# Fitting a two-helix face to a DUF1858 domain

This site on a bacterial DUF1858 domain-containing protein mixes acidic side chains, basic side chains and exposed hydrophobic ones in a small area. A binder has to cover the greasy parts while leaving the neighbouring charges with partners or access to water.

Target sequence: MRERITLDINLKELLEKYPETKEILWDYGLGKLEEEDLLDIVADKLTLKGFFRLMELDEEDQGKLWMEIQNLIRELEDSSWKEKN

Starting 68-residue minibinder: MSEEIRRILRELRRKLIEEAIELIDYLAERIAGQMSPREIADITDYLIYIIVKEITEAIDKLEKEEEQ

Co-folded model of the target and the binder:
Amino acid sequence: MRERITLDINLKELLEKYPETKEILWDYGLGKLEEEDLLDIVADKLTLKGFFRLMELDEEDQGKLWMEIQNLIRELEDSSWKEKN
Amino acid sequence: MSEEIRRILRELRRKLIEEAIELIDYLAERIAGQMSPREIADITDYLIYIIVKEITEAIDKLEKEEEQ
């Protein structure tokens, strides 16, 4: 199955569609943006790729974060399908 | 006193990001069709990054000097 989101997704959109990703992102820098009083003004304009750059994540951490997000989304959608059926 | 300067820098950082976003939104409306939404997003990402990076470095320098 192809991925439902891309790295170009707006950060606020990601958090609204999949609120559970907040916990994953929190540890990679989202919490720091909140502590610095910046999250509210950047979330609406920053892409996920822009978040990676802002936090200066190396390629290893970018890959880990991307995989964690993808795995969570897949799990959430599998659970929703199972409950309907 | 340096706490006051750090507070001012944090407020400046936030204000500069807000102003940059407003400018980008204004320009995007004026030149619609010359830049794709992806190109606009890339510029926005970069400006946020540069503003945060430069001012955070200044804040960090002030903290380092206080520890000396």

All structures and binding outcomes here came from a structure prediction model, and none was measured experimentally. Each variant was built on the current lead and compared with it. In the binder, positions 10 to 25 lay on helix 1 and positions 38 to 53 on helix 2.

## The leucine patch and its charged rim

The first variant combined D to E at position 25, D to E at position 42 and V to L at position 52. D25 had formed a salt bridge with target K45, D42 had grazed target K49 and R53, and V52 had rested on target L54. Predicted affinity was far lower. E25 kept the bridge, E42 still skimmed R53 and L52 still met L54, so the contacts offered little explanation.

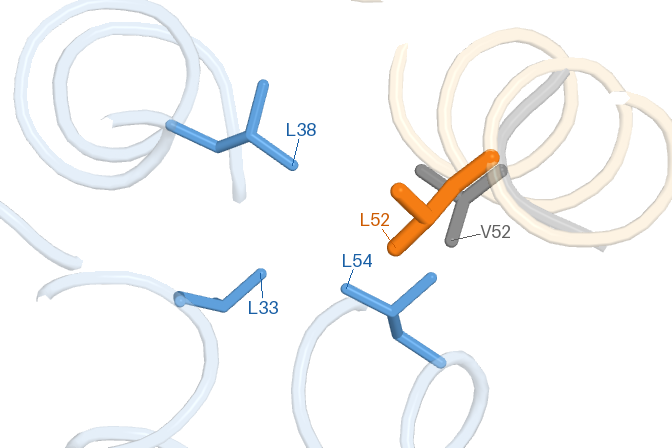
V to L at position 52 near target L33, L38 and L54, with the old side chain gray, the new one orange and target residues blue. In every panel, a dashed line is a polar contact in that particular model; only those that persist from model to model count as bonds in the text.

Next came R to M at position 13, R to K at position 38 and V to M at position 52. R13 had paired with target E36 and leaned on L38, R38 had paired with target D8, and V52 had touched target L54. This variant ranked worse. M52 added target L33 and L38, but M13 lost its salt bridge, as did binder R14 with target D37. K38 kept its pairing but sat near target K49. The electrostatic costs may have outweighed the extra packing.

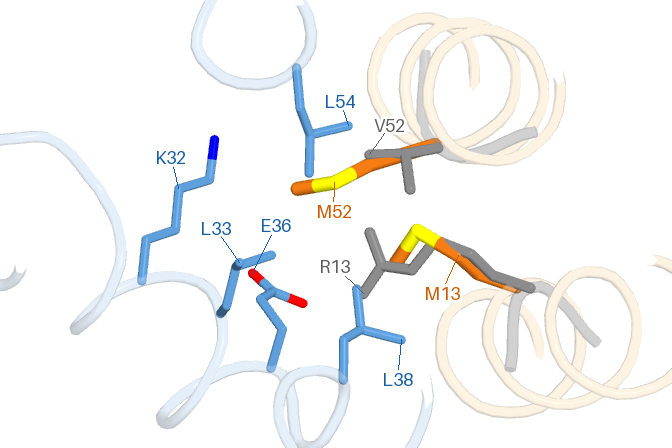
V to M at position 52 and R to M at position 13, with target L33, E36, L38 and L54.

Another variant made E to L at position 18, D to E at position 45 and Y to E at position 49. E18 had lain against target I41, D45 had hydrogen-bonded to target T47 and its backbone, and Y49 had covered target R53 and L54 while hydrogen-bonding to E56. The set was predicted to impair binding greatly. L18 still met I41, and both new glutamates paired with R53, but contacts with target G50 and E56 disappeared. New salt bridges were perhaps a poor trade for a close fit.

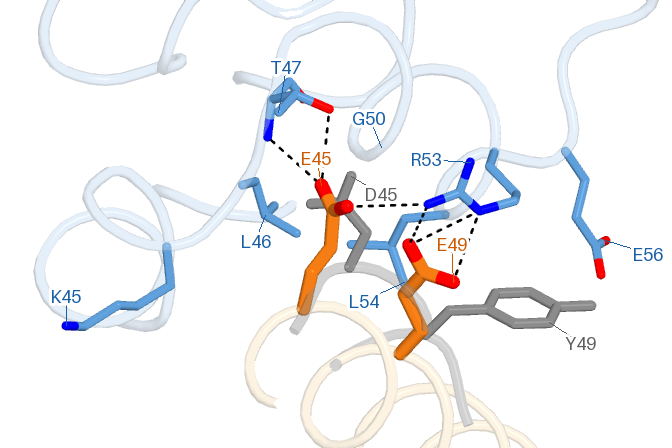
D to E at position 45 and Y to E at position 49, with target T47, G50, R53, L54 and E56.

## Around target K45 and I41

D to Y at position 25 came with Y to R at position 46 and I to L at position 48. D25 had paired with target K45, Y46 had brushed target R53, and I48 had nestled against target V42, L46 and L54. The result ranked far worse. Y25 lay against K45, R46 put a positive charge beside R53, and L48 met K45 and L46 but lost V42 and L54. Repulsion and poorer packing were both plausible causes.

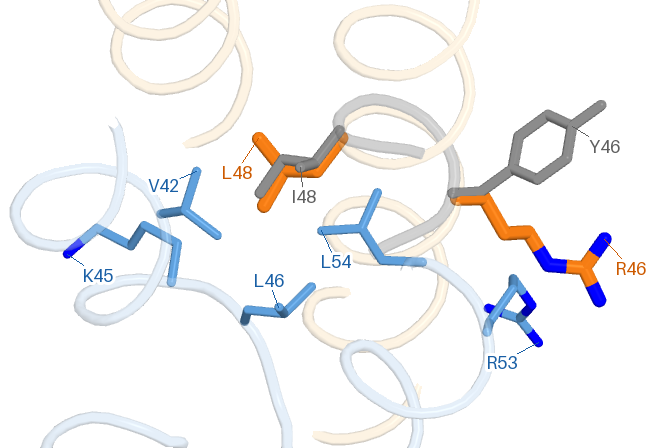
I to L at position 48 and Y to R at position 46, with target V42, K45, L46, R53 and L54.

R to N at position 14 was tried alone. R14 had formed salt bridges with target D37 and D40, hydrogen-bonded to the D37 backbone and touched I41. Predicted affinity was lower. N14 found the target's E36 backbone, L38 and I41, but a neutral amide probably could not replace the charge pairing.

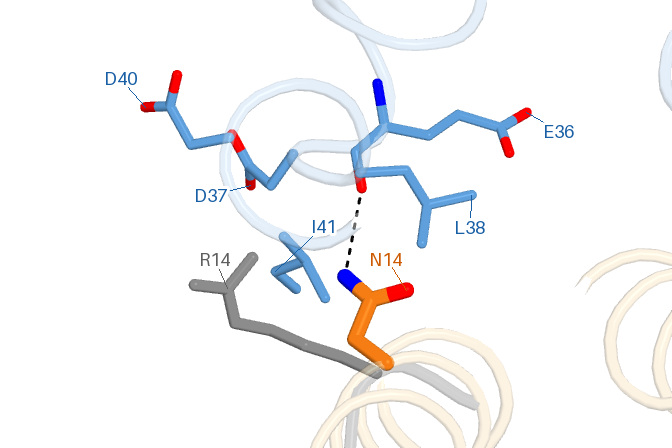
R to N at position 14, with target E36, D37, L38, D40 and I41.

The following variant had I to Q at position 21, A to R at position 41 and Y to Q at position 46. I21 had pressed on target K45, while A41 and Y46 had only skimmed target T47 and R53, respectively. It ranked much worse. R41 reached target D8 and T47, and Q46 stayed marginal. Q21 hardly met K45, which also lost binder D25 and T44, so loosening around that lysine may have contributed.

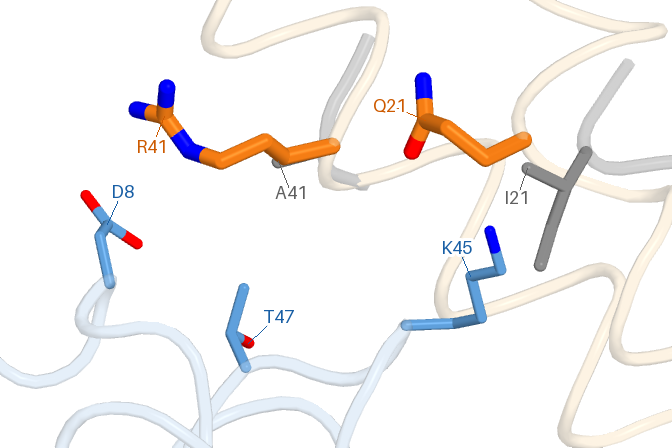
I to Q at position 21 and A to R at position 41, with target D8, K45 and T47 and the old binder laid onto the new pose.

D to G at position 25 removed the side chain that had paired with target K45. The edit was predicted to improve binding, and this variant became the current lead. G25 scarcely reached K45, and binder T44 also eased away from it. The salt bridge was evidently dispensable in the model, but these losses did not explain the gain.

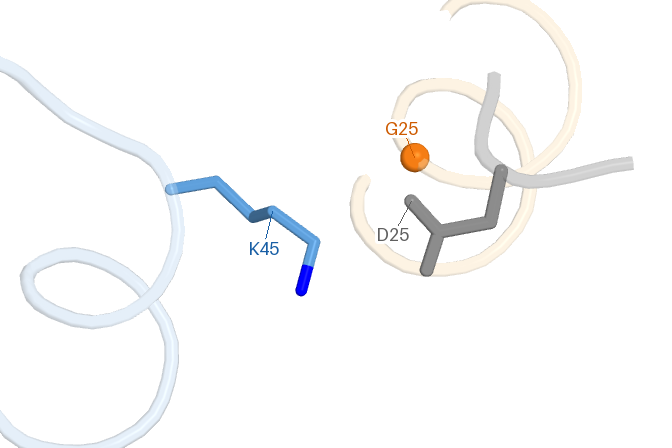
D to G at position 25, with target K45.

## The acidic stretch

On that background came R to K at position 10, R to K at position 13 and A to N at position 41. In the current lead, R10 had only grazed target E35 and E36, R13 had paired with E36, and A41 had skimmed target T47. Predicted affinity was higher, and all three edits were carried forward. K10 hydrogen-bonded to the E35 backbone and lay against E36, K13 kept the salt bridge, and N41 settled onto T47. Closer contact on both helices may have helped, though no edit was tested alone.

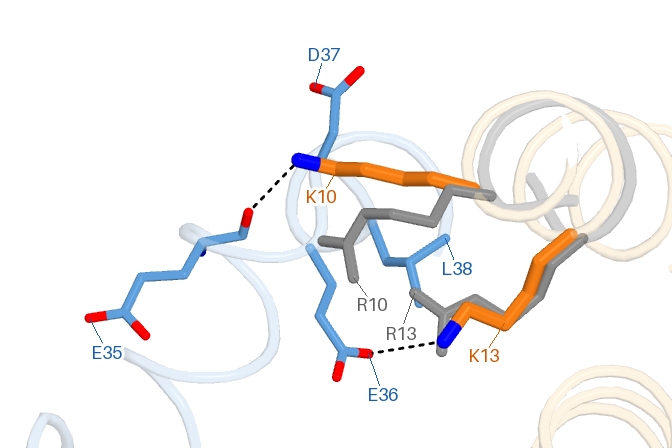
R to K at positions 10 and 13, with target E35, E36, D37 and L38.

R to H at position 14 replaced an arginine that now touched target D37, L38 and I41, besides keeping its backbone hydrogen bond and both salt bridges. The variant ranked worse. H14 preserved the packing and hydrogen bond but neither bridge, which pointed to charge as the missing ingredient.

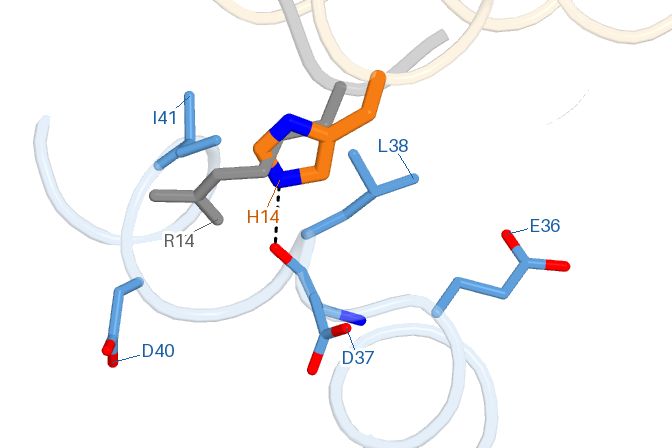
R to H at position 14, with target D37, L38, D40 and I41.

R to E at position 14 reversed the charge that had paired with target D37 and D40. This was predicted to impair binding. E14 sat near D37, probably repelling it, while binder K10 lost its backbone hydrogen bond and I17 lost target I41.

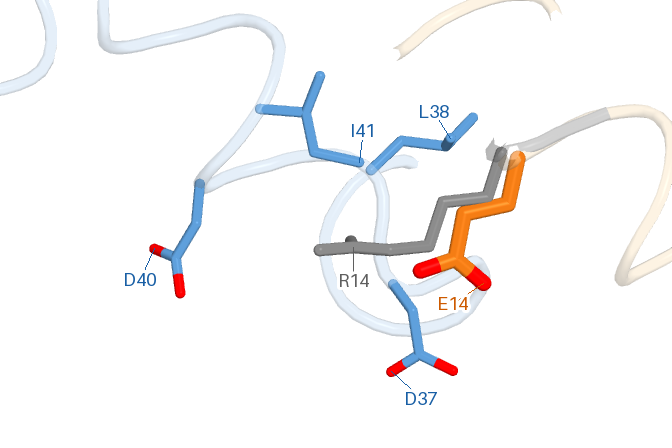
R to E at position 14, with target D37, L38, D40 and I41.

K to R at position 13 was then combined with E to L at position 18 and K to E at position 53. K13 had paired with target E36, E18 had touched target I41, and K53 had just reached target E56. Predicted affinity was much lower. R13 and L18 kept their partners, but E53 faced the like charge of E56, and binder K10 traded its backbone hydrogen bond for a salt bridge with E36. Either change could have contributed.

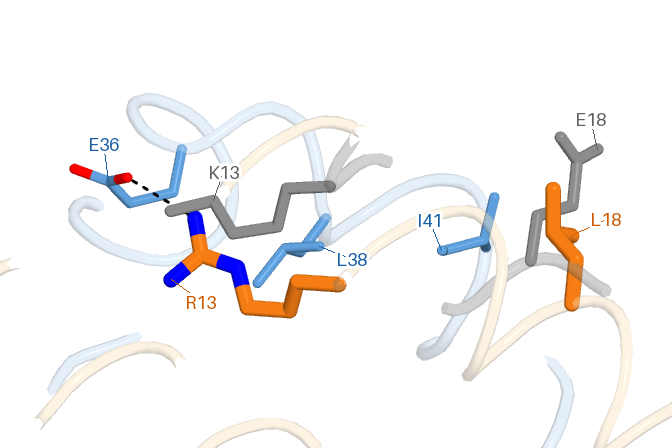
K to R at position 13 and E to L at position 18, with target E36, L38 and I41.

## From target K45 to the aspartates

T to V at position 44 replaced a threonine in faint contact with target K45. The ranking was essentially unchanged, and the current lead stayed. V44 did pack against the lysine, apparently to little effect.

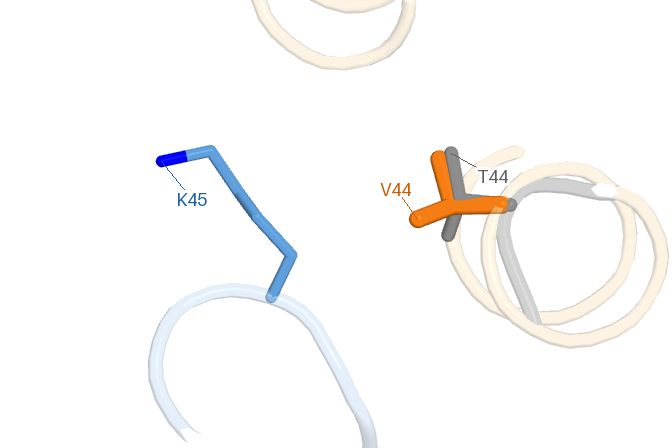
T to V at position 44, with target K45.

R to D at position 14 put a short acid where arginine had bridged target D37 and D40. It ranked worse. D14 lay near D37 with neither bridge, and binder K10 and I17 lost contacts as they had with glutamate, again suggesting a need for positive charge here.

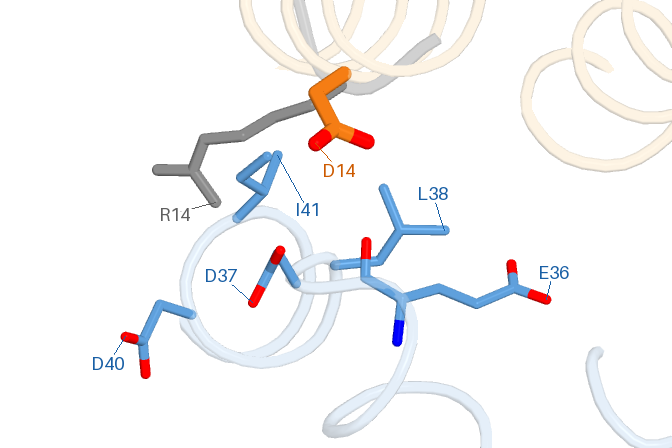
R to D at position 14, with target D37, L38, D40 and I41.

## The T47 loop and its neighbours

D to K at position 45 replaced an aspartate that had fitted against target L46, T47 and G50, hydrogen-bonding to the T47 side chain and the backbones of T47 and G50. Predicted affinity was far lower. The model could not place this variant confidently, so its contacts were unknown. A long cation would presumably suit neither backbone NH groups nor the nearby target K49 and R53.

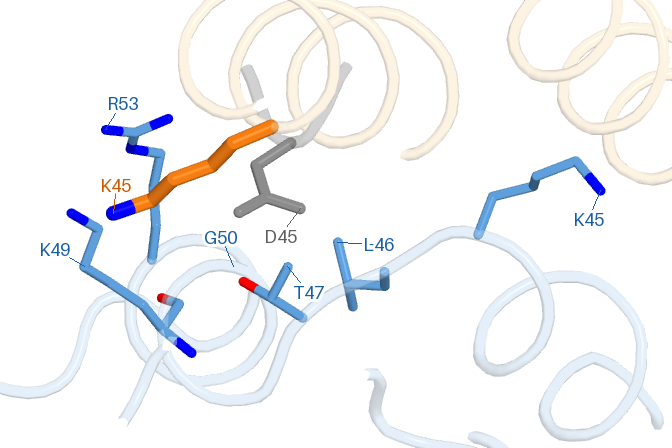
D to K at position 45, with target T47, K49, G50 and R53 and the variant laid onto the earlier design's pose.

Another set was I to F at position 21, D to N at position 45 and Y to F at position 49. I21 had touched target V42 and K45, D45 had held the T47 loop, and Y49 had met target R53, L54 and E56. Together they were predicted to impair binding severely. F21 swapped V42 for target I41, N45 lost the hydrogen bonds, and F49 retained only L54. The missing carboxylate and hydroxyl were likely culprits, though their effects could not be separated.

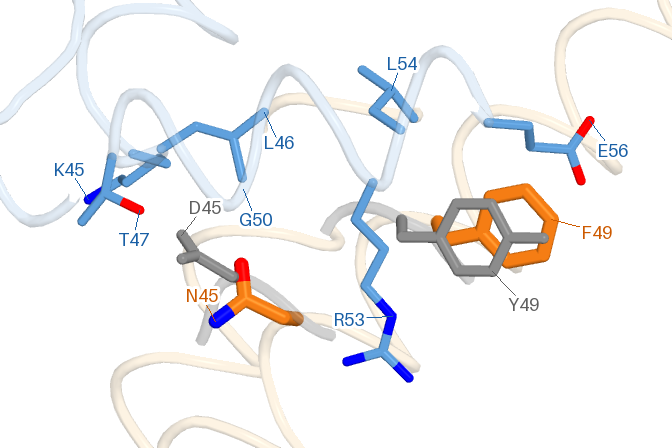
D to N at position 45 and Y to F at position 49, with target T47, G50, R53, L54 and E56.

E to P at position 18 came with G to A at position 25 and T to S at position 44. E18 had rested on target I41, while G25 and T44 had brushed target K45. The variant ranked far worse. P18 met target L38 and I41, A25 packed against K45 and S44 stayed marginal, but binder K10 and R14 lost their hydrogen bonds to the target backbone. Proline, which lacks a backbone NH, may have distorted helix 1.

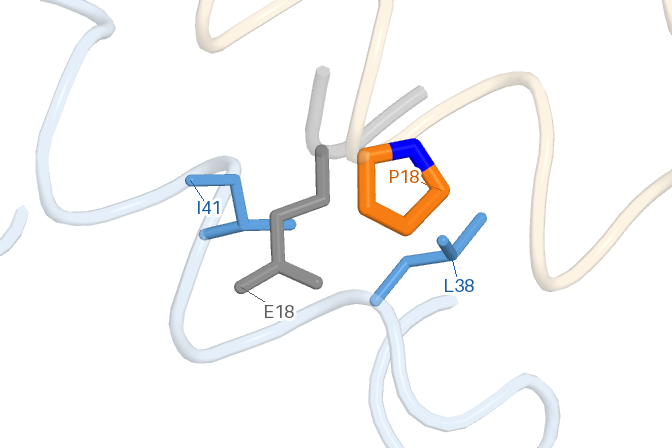
E to P at position 18, with target L38 and I41.

## What this target wants

The best design carried K10, K13, G25 and N41. It ranked far better than the start and had a confidently predicted interface.

Final sequence: MSEEIRRILKELKRKLIEEAIELIGYLAERIAGQMSPREINDITDYLIYIIVKEITEAIDKLEKEEEQ

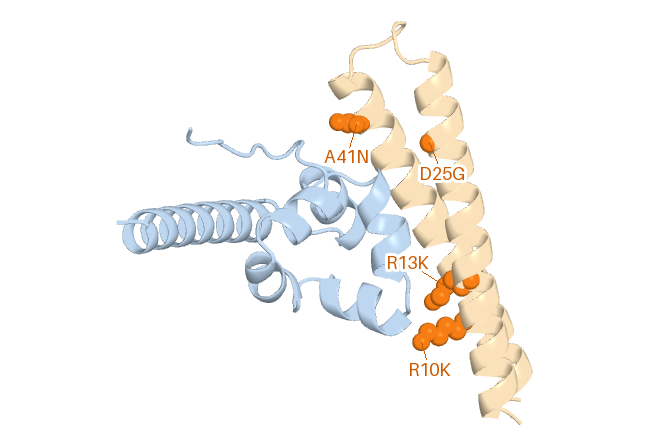
The final complex, with the target pale blue, the binder pale orange and side chains that differ from the start as orange spheres.

The predictions favored positive charge along the target's acidic stretch, with binder K10 and K13 beside E36 and R14 spanning D37 and D40. On helix 2 they favored aspartate at position 45, a short hydrogen-bond acceptor for the target's T47 and G50. Single edits supported R14, D45 and glycine over aspartate at position 25, while the lysines and N41 were supported only as a group.

Between these polar anchors, binder I17, I21, I48 and V52 covered target L38, I41, V42, L46 and L54, and Y49 offered a ring to R53 and L54 and a hydroxyl to E56. Keeping these looked prudent, on evidence from contacts and combined edits only.

The predictions argued against neutral or acidic residues at position 14 and lysine at position 45, and less directly against like charges beside target R53 or E56 and proline within helix 1. An extra salt bridge or hydrophobic contact did not by itself mean higher predicted affinity.